# Mutations in a minibinder against a UPF0033 domain-containing protein

The target is a UPF0033 domain-containing protein from Actinomycetes.

Target sequence: MGFITLPKRRPTVERQVPQNPSAAHADAEAQAPQTDSGATYRLDTIGQVCPFPLVEAKRAIEQIDRGDRLQIDFDCTQATDSIPAWAASAGHDVTEFRQLDAATWSITVQKG

Starting binder sequence: GVARVIRRLEALPDEDTRERGRLMKRLRRAIRREVPDRRLRDLLVLVVSSFLELYPLDRDDARALHKASRQIAAYIRRALQ

Predicted starting complex, target first:
């Protein structure tokens, strides 16, 4: 029986250090275009059941500055709908939404 | 109280989404009234409010509401031990 509630130990918002593996290629383009001067923080909620990834996202977004991004990784299917809906209603912007594998997704929310 | 509402949520038939929504609202009220630690109270209210925002209280997705409400009940019971 897996952990069926929010783990006592919460995922820590981890500031994602901009990677600079090969500046001459896609890294430079991915870094430059529309995205920002703000920091990106990673919130790993894999293993948390709904609605807890959203709960953690709501808590984490309060800890970052306007213009910063929160990259939320999750494996709860309802969060594919609930995180974008929350972000829109709260005035934040979804800047990336991708499926990482068959059962996991990543959504990046830029704080508005 | 909180414990009584949790027991009612756990006993509620899966398909009874209207009553589940009503019980969740009562749970939030009981948490506000009965949990003295502000940080814990605010966290538990956030959890229940997130359920109420994302899972409409009509019957569109009874399976998801059932799963989420049971996990919320277990979470709150553990937090209040």
């Amino acid at each position: 029986m897996g952990f069926i509630t929010l783990p006592k130990r919460r995922p820590t918002v981890e500031r994602q250090v901009p990677q600079n593996p090969s500046a001459a290629h896609a890294d430079a383009e991915a870094q430059a275009p529309q995205t920002d001067s703000g920091a990106t923080y990673r919130l790993d909620t894999i293993g948390q059941v709904c609605p807890f990834p959203l709960v953690e996202a709501k808590r984490a977004i309060e800890q970052i500055d306007r213009g910063d991004r929160l990259q939320i990784d999750f494996d709860c299917t309802q969060a594919t709908d609930s995180i974008p809906a929350w972000a829109a209603s709260a005035g934040h912007d979804v800047t990336e939404f991708r499926q990482l594998d068959a059962a996991t997704w990543s959504i990046t929310v830029q704080k508005g | 109280g909180v414990a009584r509402v949790i027991r009612r949520l756990e006993a509620l038939p899966d398909e009874d989404t209207r009553e589940r929504g009503r019980l969740m609202k009562r749970l939030r009220r009981a948490i506000r009234r009965e949990v003295p630690d502000r940080r814990l109270r605010d966290l538990l209210v956030l959890v229940v409010s997130s359920f109420l925002e994302l899972y409409p209280l009509d019957r569109d997705d009874a399976r998801a509401l059932h799963k989420a409400s049971r996990q919320i009940a277990a979470y709150i019971r553990r937090a209040l031990q």

Every structure and outcome we look at here is a model's prediction, and none comes from an experiment.

1. We begin with L46K, in the binder's helix 3, where leucine rests against the target's V55, K58 and R59. Following this mutation, the complex is predicted to be less stable. The variant cannot be placed reliably, but lysine probably brings repulsion to a spot beside two basic residues. The starting design remains the template, our best design so far.

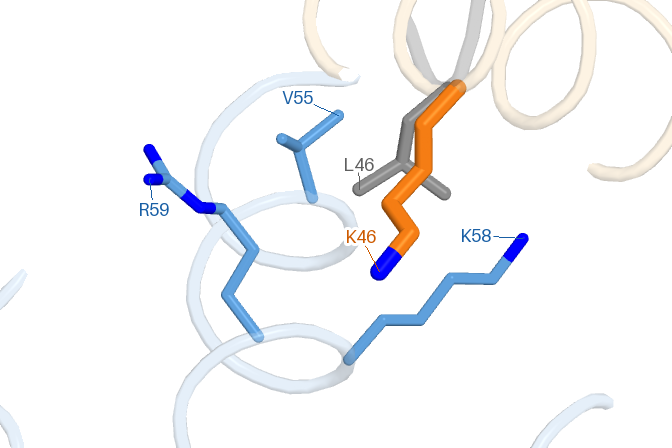
L46K is laid onto the template's pose, with the old side chain gray, the new one orange, and target V55, K58 and R59 blue. Each close-up shows one of several predicted models, with close polar atoms joined by dashes; some don't hold up in repeat predictions, and the text doesn't count them.

2. L46W replaces the same leucine, beside target V55, K58 and R59, with tryptophan. Taken alone, this variant is expected to bind far less tightly than the template. No dependable pose emerges. Since both a charge and a large ring fare poorly, the site seems to prefer a moderately sized aliphatic group.

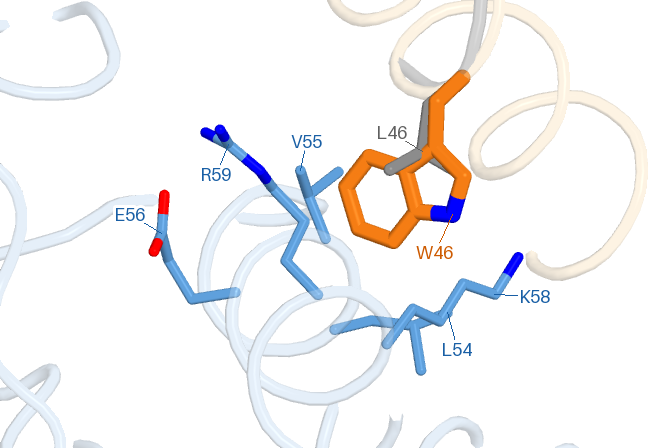
L46W is overlaid on the template's pose near target V55, K58 and R59.

3. Further along helix 3, E53L replaces a glutamate that forms a salt bridge with target K58. With this mutation, the modelled binder grips the target far worse. Its placement is uncertain, but leucine cannot pair with lysine's charge, and that is the likely cost.

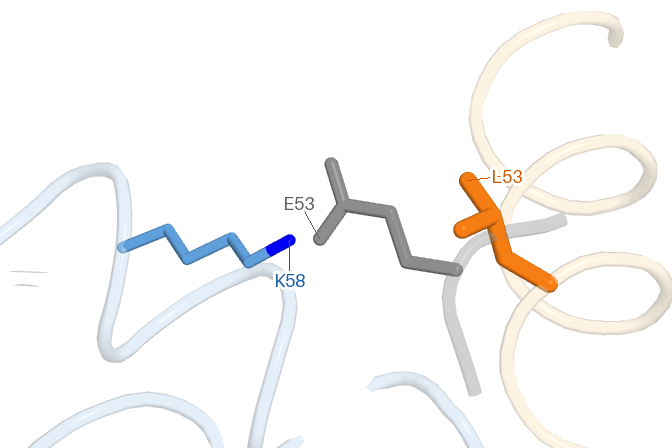
E53L is shown beside target K58.

4. Now we pair S50N with Y75F. The serine, in helix 3, touches target L54 and hydrogen-bonds to K58, while the tyrosine, in helix 4, lies against target F52. In this variant, predicted recognition of the target is far poorer. We have no trustworthy pose, and either the larger side chain at 50 or the missing hydroxyl at 75 could be responsible.

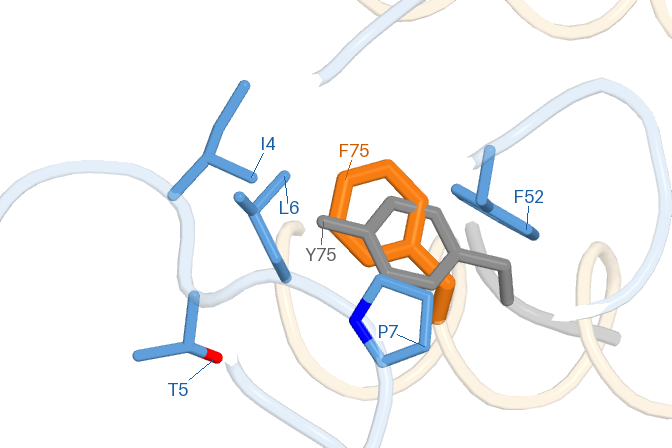
Y75F is shown with target I4, L6 and F52.

5. L54M changes a leucine in the binder's helix 3 that touches target S82. In silico, affinity improves greatly over the template. Methionine reaches target C50, P51, L54, C76, Q78, A79 and S82, although binder Q71 loses touch with target V49. A flexible, unbranched chain can presumably enter a recess that leucine cannot. This variant becomes the template.

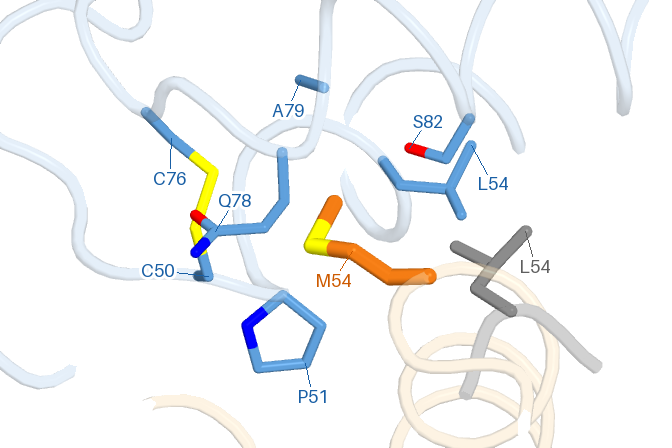
L54M is shown among target C50, P51, L54, C76, Q78, A79 and S82.

6. D14E and I72V come together. Binder D14 sits in a loop with no lasting target contact, and I72, in helix 4, leans on target P51. As a result of the pair, predicted affinity increases. V72 keeps the P51 contact, E14 stays unengaged, and binder Q71 regains target V49. The smaller valine may let helix 4 settle better, but we cannot separate the two mutations. Both enter the template.

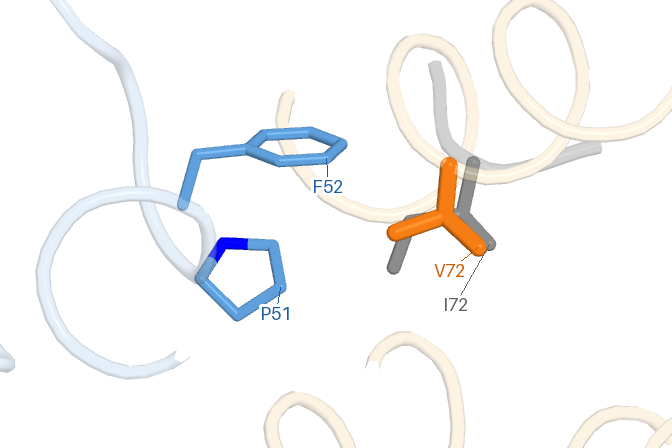
I72V is shown beside target P51 and F52.

7. V72N puts an amide where the template's valine meets target P51. Following this mutation, the computed complex is much less stable. The pose is unresolved, but proline's nonpolar ring plausibly suits valine or isoleucine better than asparagine, which is costly to bury without hydrogen-bond partners.

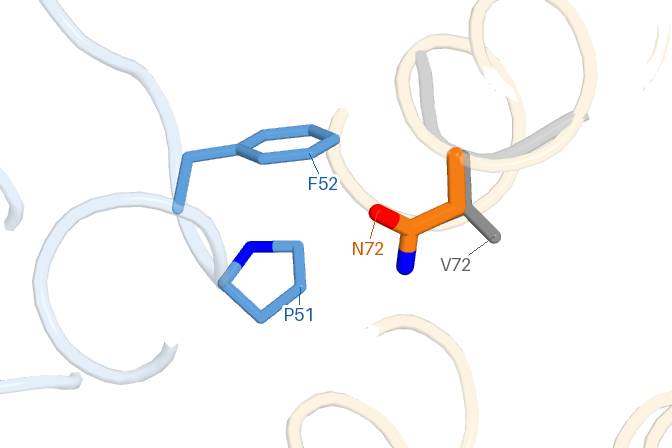
V72N is laid onto the template's pose by target P51 and F52.

8. Next we combine L43D and Y75W. The leucine, in helix 3, lies along target R59, and the tyrosine touches target L6 and F52. This variant is expected to bind less tightly than the template. D43 forms a salt bridge with R59, while W75 keeps F52 and trades L6 for target F3. A new salt bridge evidently guarantees no net gain, though either mutation could cause the loss.

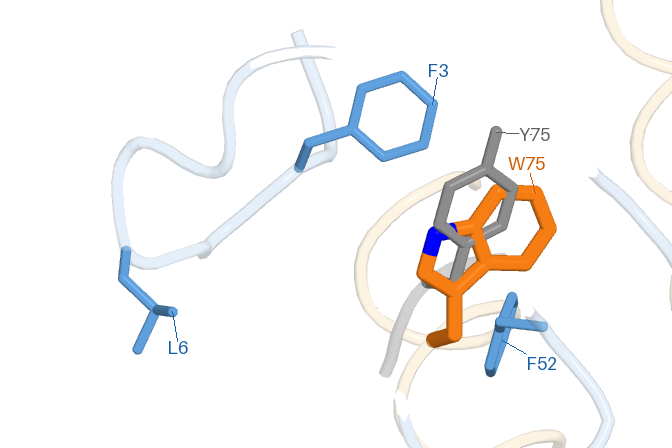
Y75W is shown with target F3, L6 and F52.

9. S50Y comes with A74F. The serine contacts target L54 and K58, and the alanine, in helix 4, only grazes target L6. With both mutations, the binder is predicted to grip far worse. No clear binding arrangement appears. Crowding is a reasonable guess, but this trial cannot tell us which ring is to blame.

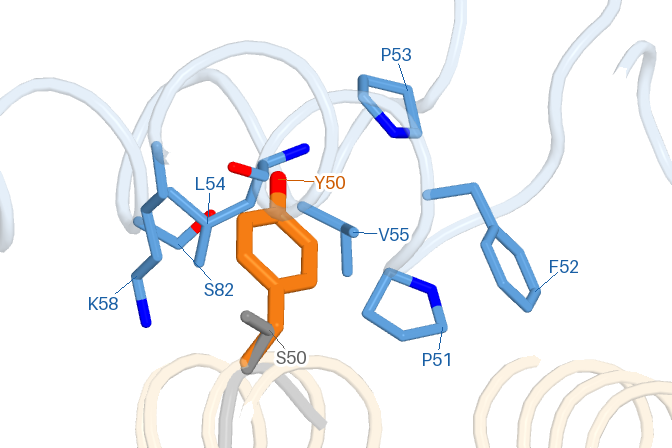
S50Y is overlaid on the template's pose among target P51, L54, V55 and K58.

10. Q71A shortens a helix 4 glutamine that rests on target V49. In this variant, modelled recognition of the target is far better. Alanine now meets target F52, while binder S50 gains target P51 and binder A64 gains target Q78. Binder D58 also comes near the like-charged target D81. Removing a long polar side chain probably lets the helices seat more snugly, outweighing any repulsion. We carry Q71A into the template.

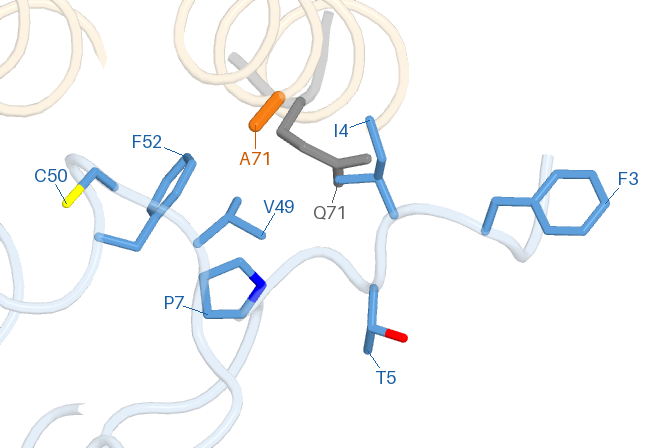
Q71A is shown near target V49, C50 and F52.

11. R78A trims a helix 4 arginine that has no persistent contact with the target. In silico, affinity is on par with the template. Alanine forms no lasting contact either, which suggests that this position contributes little. The template keeps its arginine.

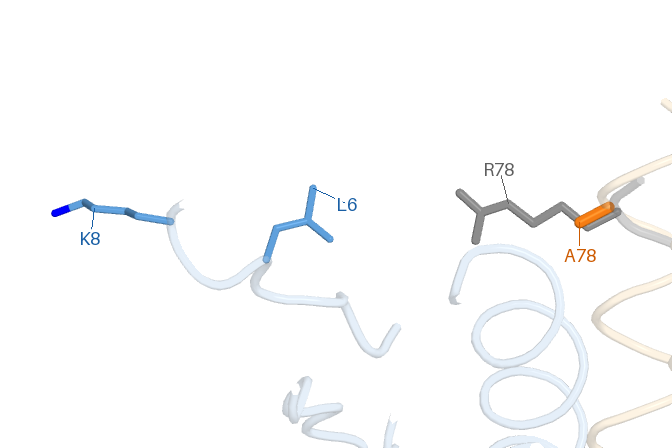
R78A is shown with target L6 and K8.

12. We now take L43W with R70L. The leucine touches target R59, while the arginine, in helix 4, has no regular partner on the target. As a result of these mutations, computed affinity decreases. W43 contacts target V55 and R59, binder L46 loses R59 and gains V55, and L70 stays unengaged. The tryptophan may disturb its neighbour's packing, although R70L could also contribute.

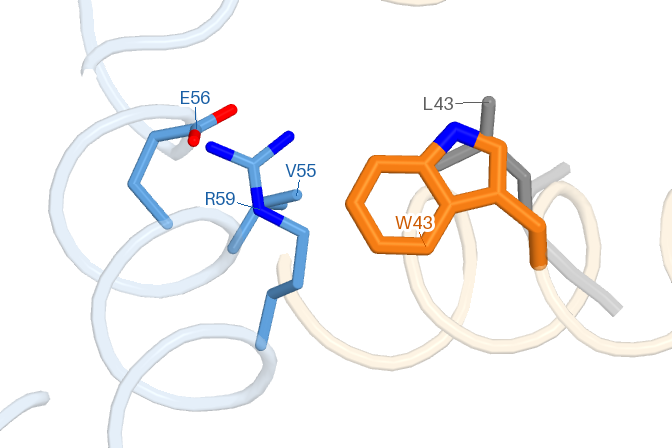
L43W is shown beside target V55, E56 and R59.

13. Here S50Y stands alone, replacing a serine that now touches target P51 and L54 and hydrogen-bonds to K58. Following this mutation, the complex is predicted to be far less stable. Again we get no reliable pose. On this template the tyrosine is enough to do the damage, probably because the site has room only for something small.

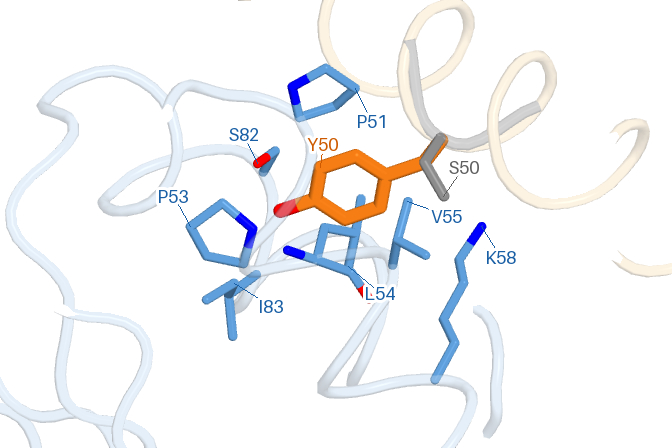
S50Y is laid onto the template's pose near target P51, L54, K58 and S82.

14. L46Y replaces the binder leucine that, in this template, lies against target K58 and R59. Taken alone, the variant is expected to bind much less tightly. Tyrosine instead touches target E62 and hydrogen-bonds to it. That bond apparently cannot replace leucine's fit against the hydrocarbon stems of the two basic residues, in keeping with the lysine and tryptophan results.

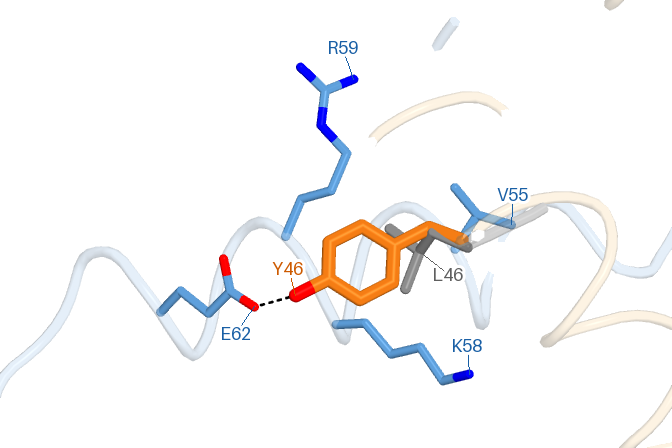
L46Y is shown with target V55, K58, R59 and E62.

15. R78I returns to the binder arginine that lacks a steady target partner. With isoleucine, the modelled binder grips about the same. The new side chain also stays unengaged, and binder M54 loses its contact with target P51 at no evident cost. The template is unchanged.

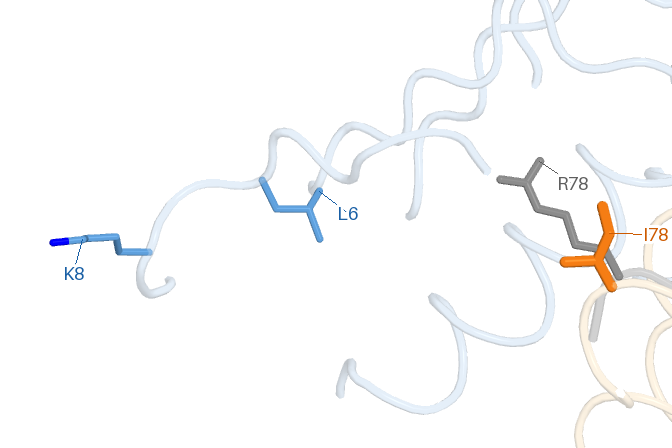
R78I is shown with target L6 and K8.

16. E53K reverses the charge of the glutamate paired with target K58. In this variant, predicted recognition is far poorer. The new lysine touches target L54, and the salt bridge is gone. Together with E53L, this suggests that the negative charge is what matters here.

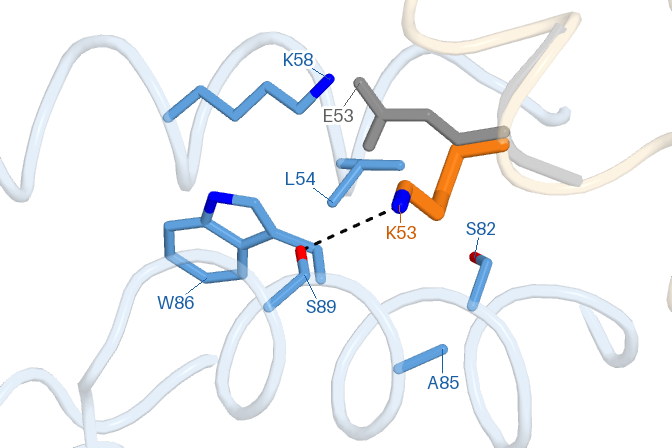
E53K is shown among target L54, K58, S82 and W86.

17. S50W puts tryptophan in place of the serine that sits against target P51 and L54 and bonds to K58. In silico, affinity declines sharply relative to the template. The variant finds no convincing pose. As with tyrosine, the likely causes are excess bulk and loss of the serine's hydrogen bond.

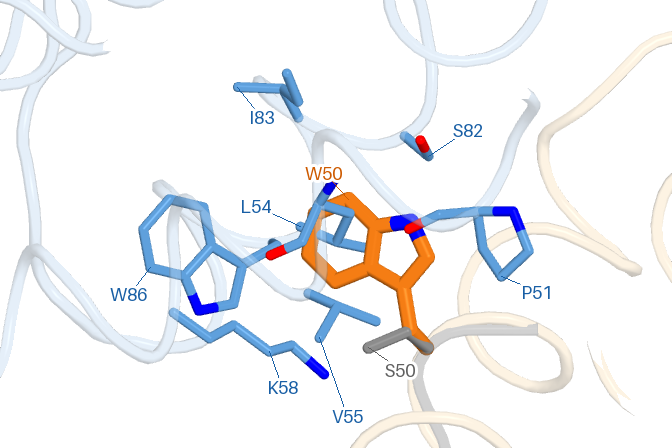
S50W is overlaid on the template's pose near target P51, L54, K58 and W86.

18. M54F replaces the binder methionine that now contacts target C50, P51 and Q78. As a result, predicted affinity decreases greatly. Phenylalanine keeps C50 and Q78 but loses P51. That loss alone is a weak explanation, since the R78I variant tolerates it. More likely a rigid ring, like branched leucine, fits this recess less well than methionine.

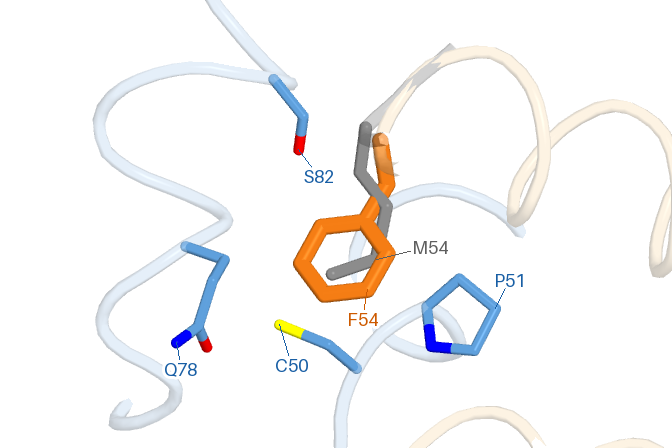
M54F is shown with target C50, P51, Q78 and S82.

19. F51H changes a helix 3 phenylalanine that just brushes target P51. Following this mutation, the modelled complex is about equally stable. Histidine makes fuller contact with P51, but binder S50 and M54 both lose that proline, and binder K67 loses target V49. The gain and losses may cancel, and we keep the template.

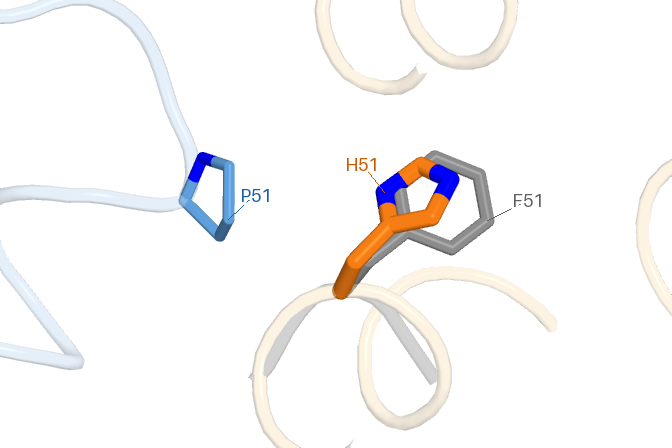
F51H is shown beside target P51.

The best design overall is the template from trial 10, carrying D14E, L54M, Q71A and I72V. It is predicted to bind far better than the starting design, and its interface is modelled with confidence.

Final binder sequence: GVARVIRRLEALPEEDTRERGRLMKRLRRAIRREVPDRRLRDLLVLVVSSFLEMYPLDRDDARALHKASRAVAAYIRRALQ

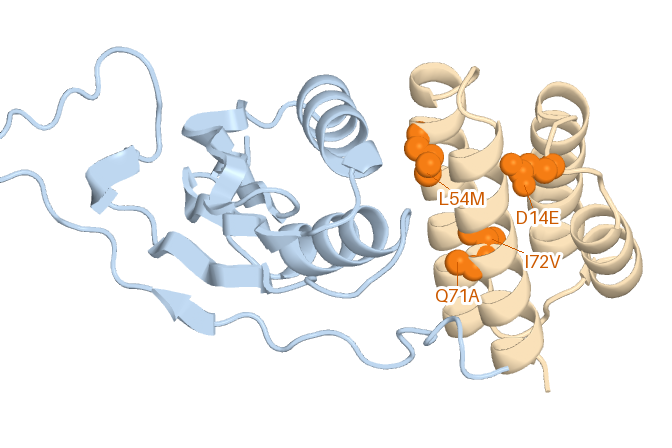
The final complex is shown with the target pale blue, the binder pale orange, and the side chains that differ from the start as orange spheres.

So what does this target want from a binder? Along helix 3, the predictions favor leucine at 46 against target K58 and R59, a small serine at 50 that hydrogen-bonds to K58, and glutamate at 53 to pair with that same lysine. At 54 they strongly favor flexible methionine, reaching target C50, P51 and Q78. Binder L43, V47 and L57 extend this face, although none is tested alone.

On helix 4, they favor compact nonpolar side chains: alanine at 71 against target F52 and, with less certainty, valine at 72 against target P51. Binder Y75 lies against target L6 and F52, and since it changes only in double mutants, its own contribution remains open. Binder position 78 tolerates alanine or isoleucine, and 51 accepts histidine.

The predictions argue against lysine at binder position 46, aromatic rings at 46, 50 or 54, loss of the negative charge at 53, and a polar amide at 72. Overall, they favor a close nonpolar fit around the target's P51 and F52, with both polar partners of its K58 left in place.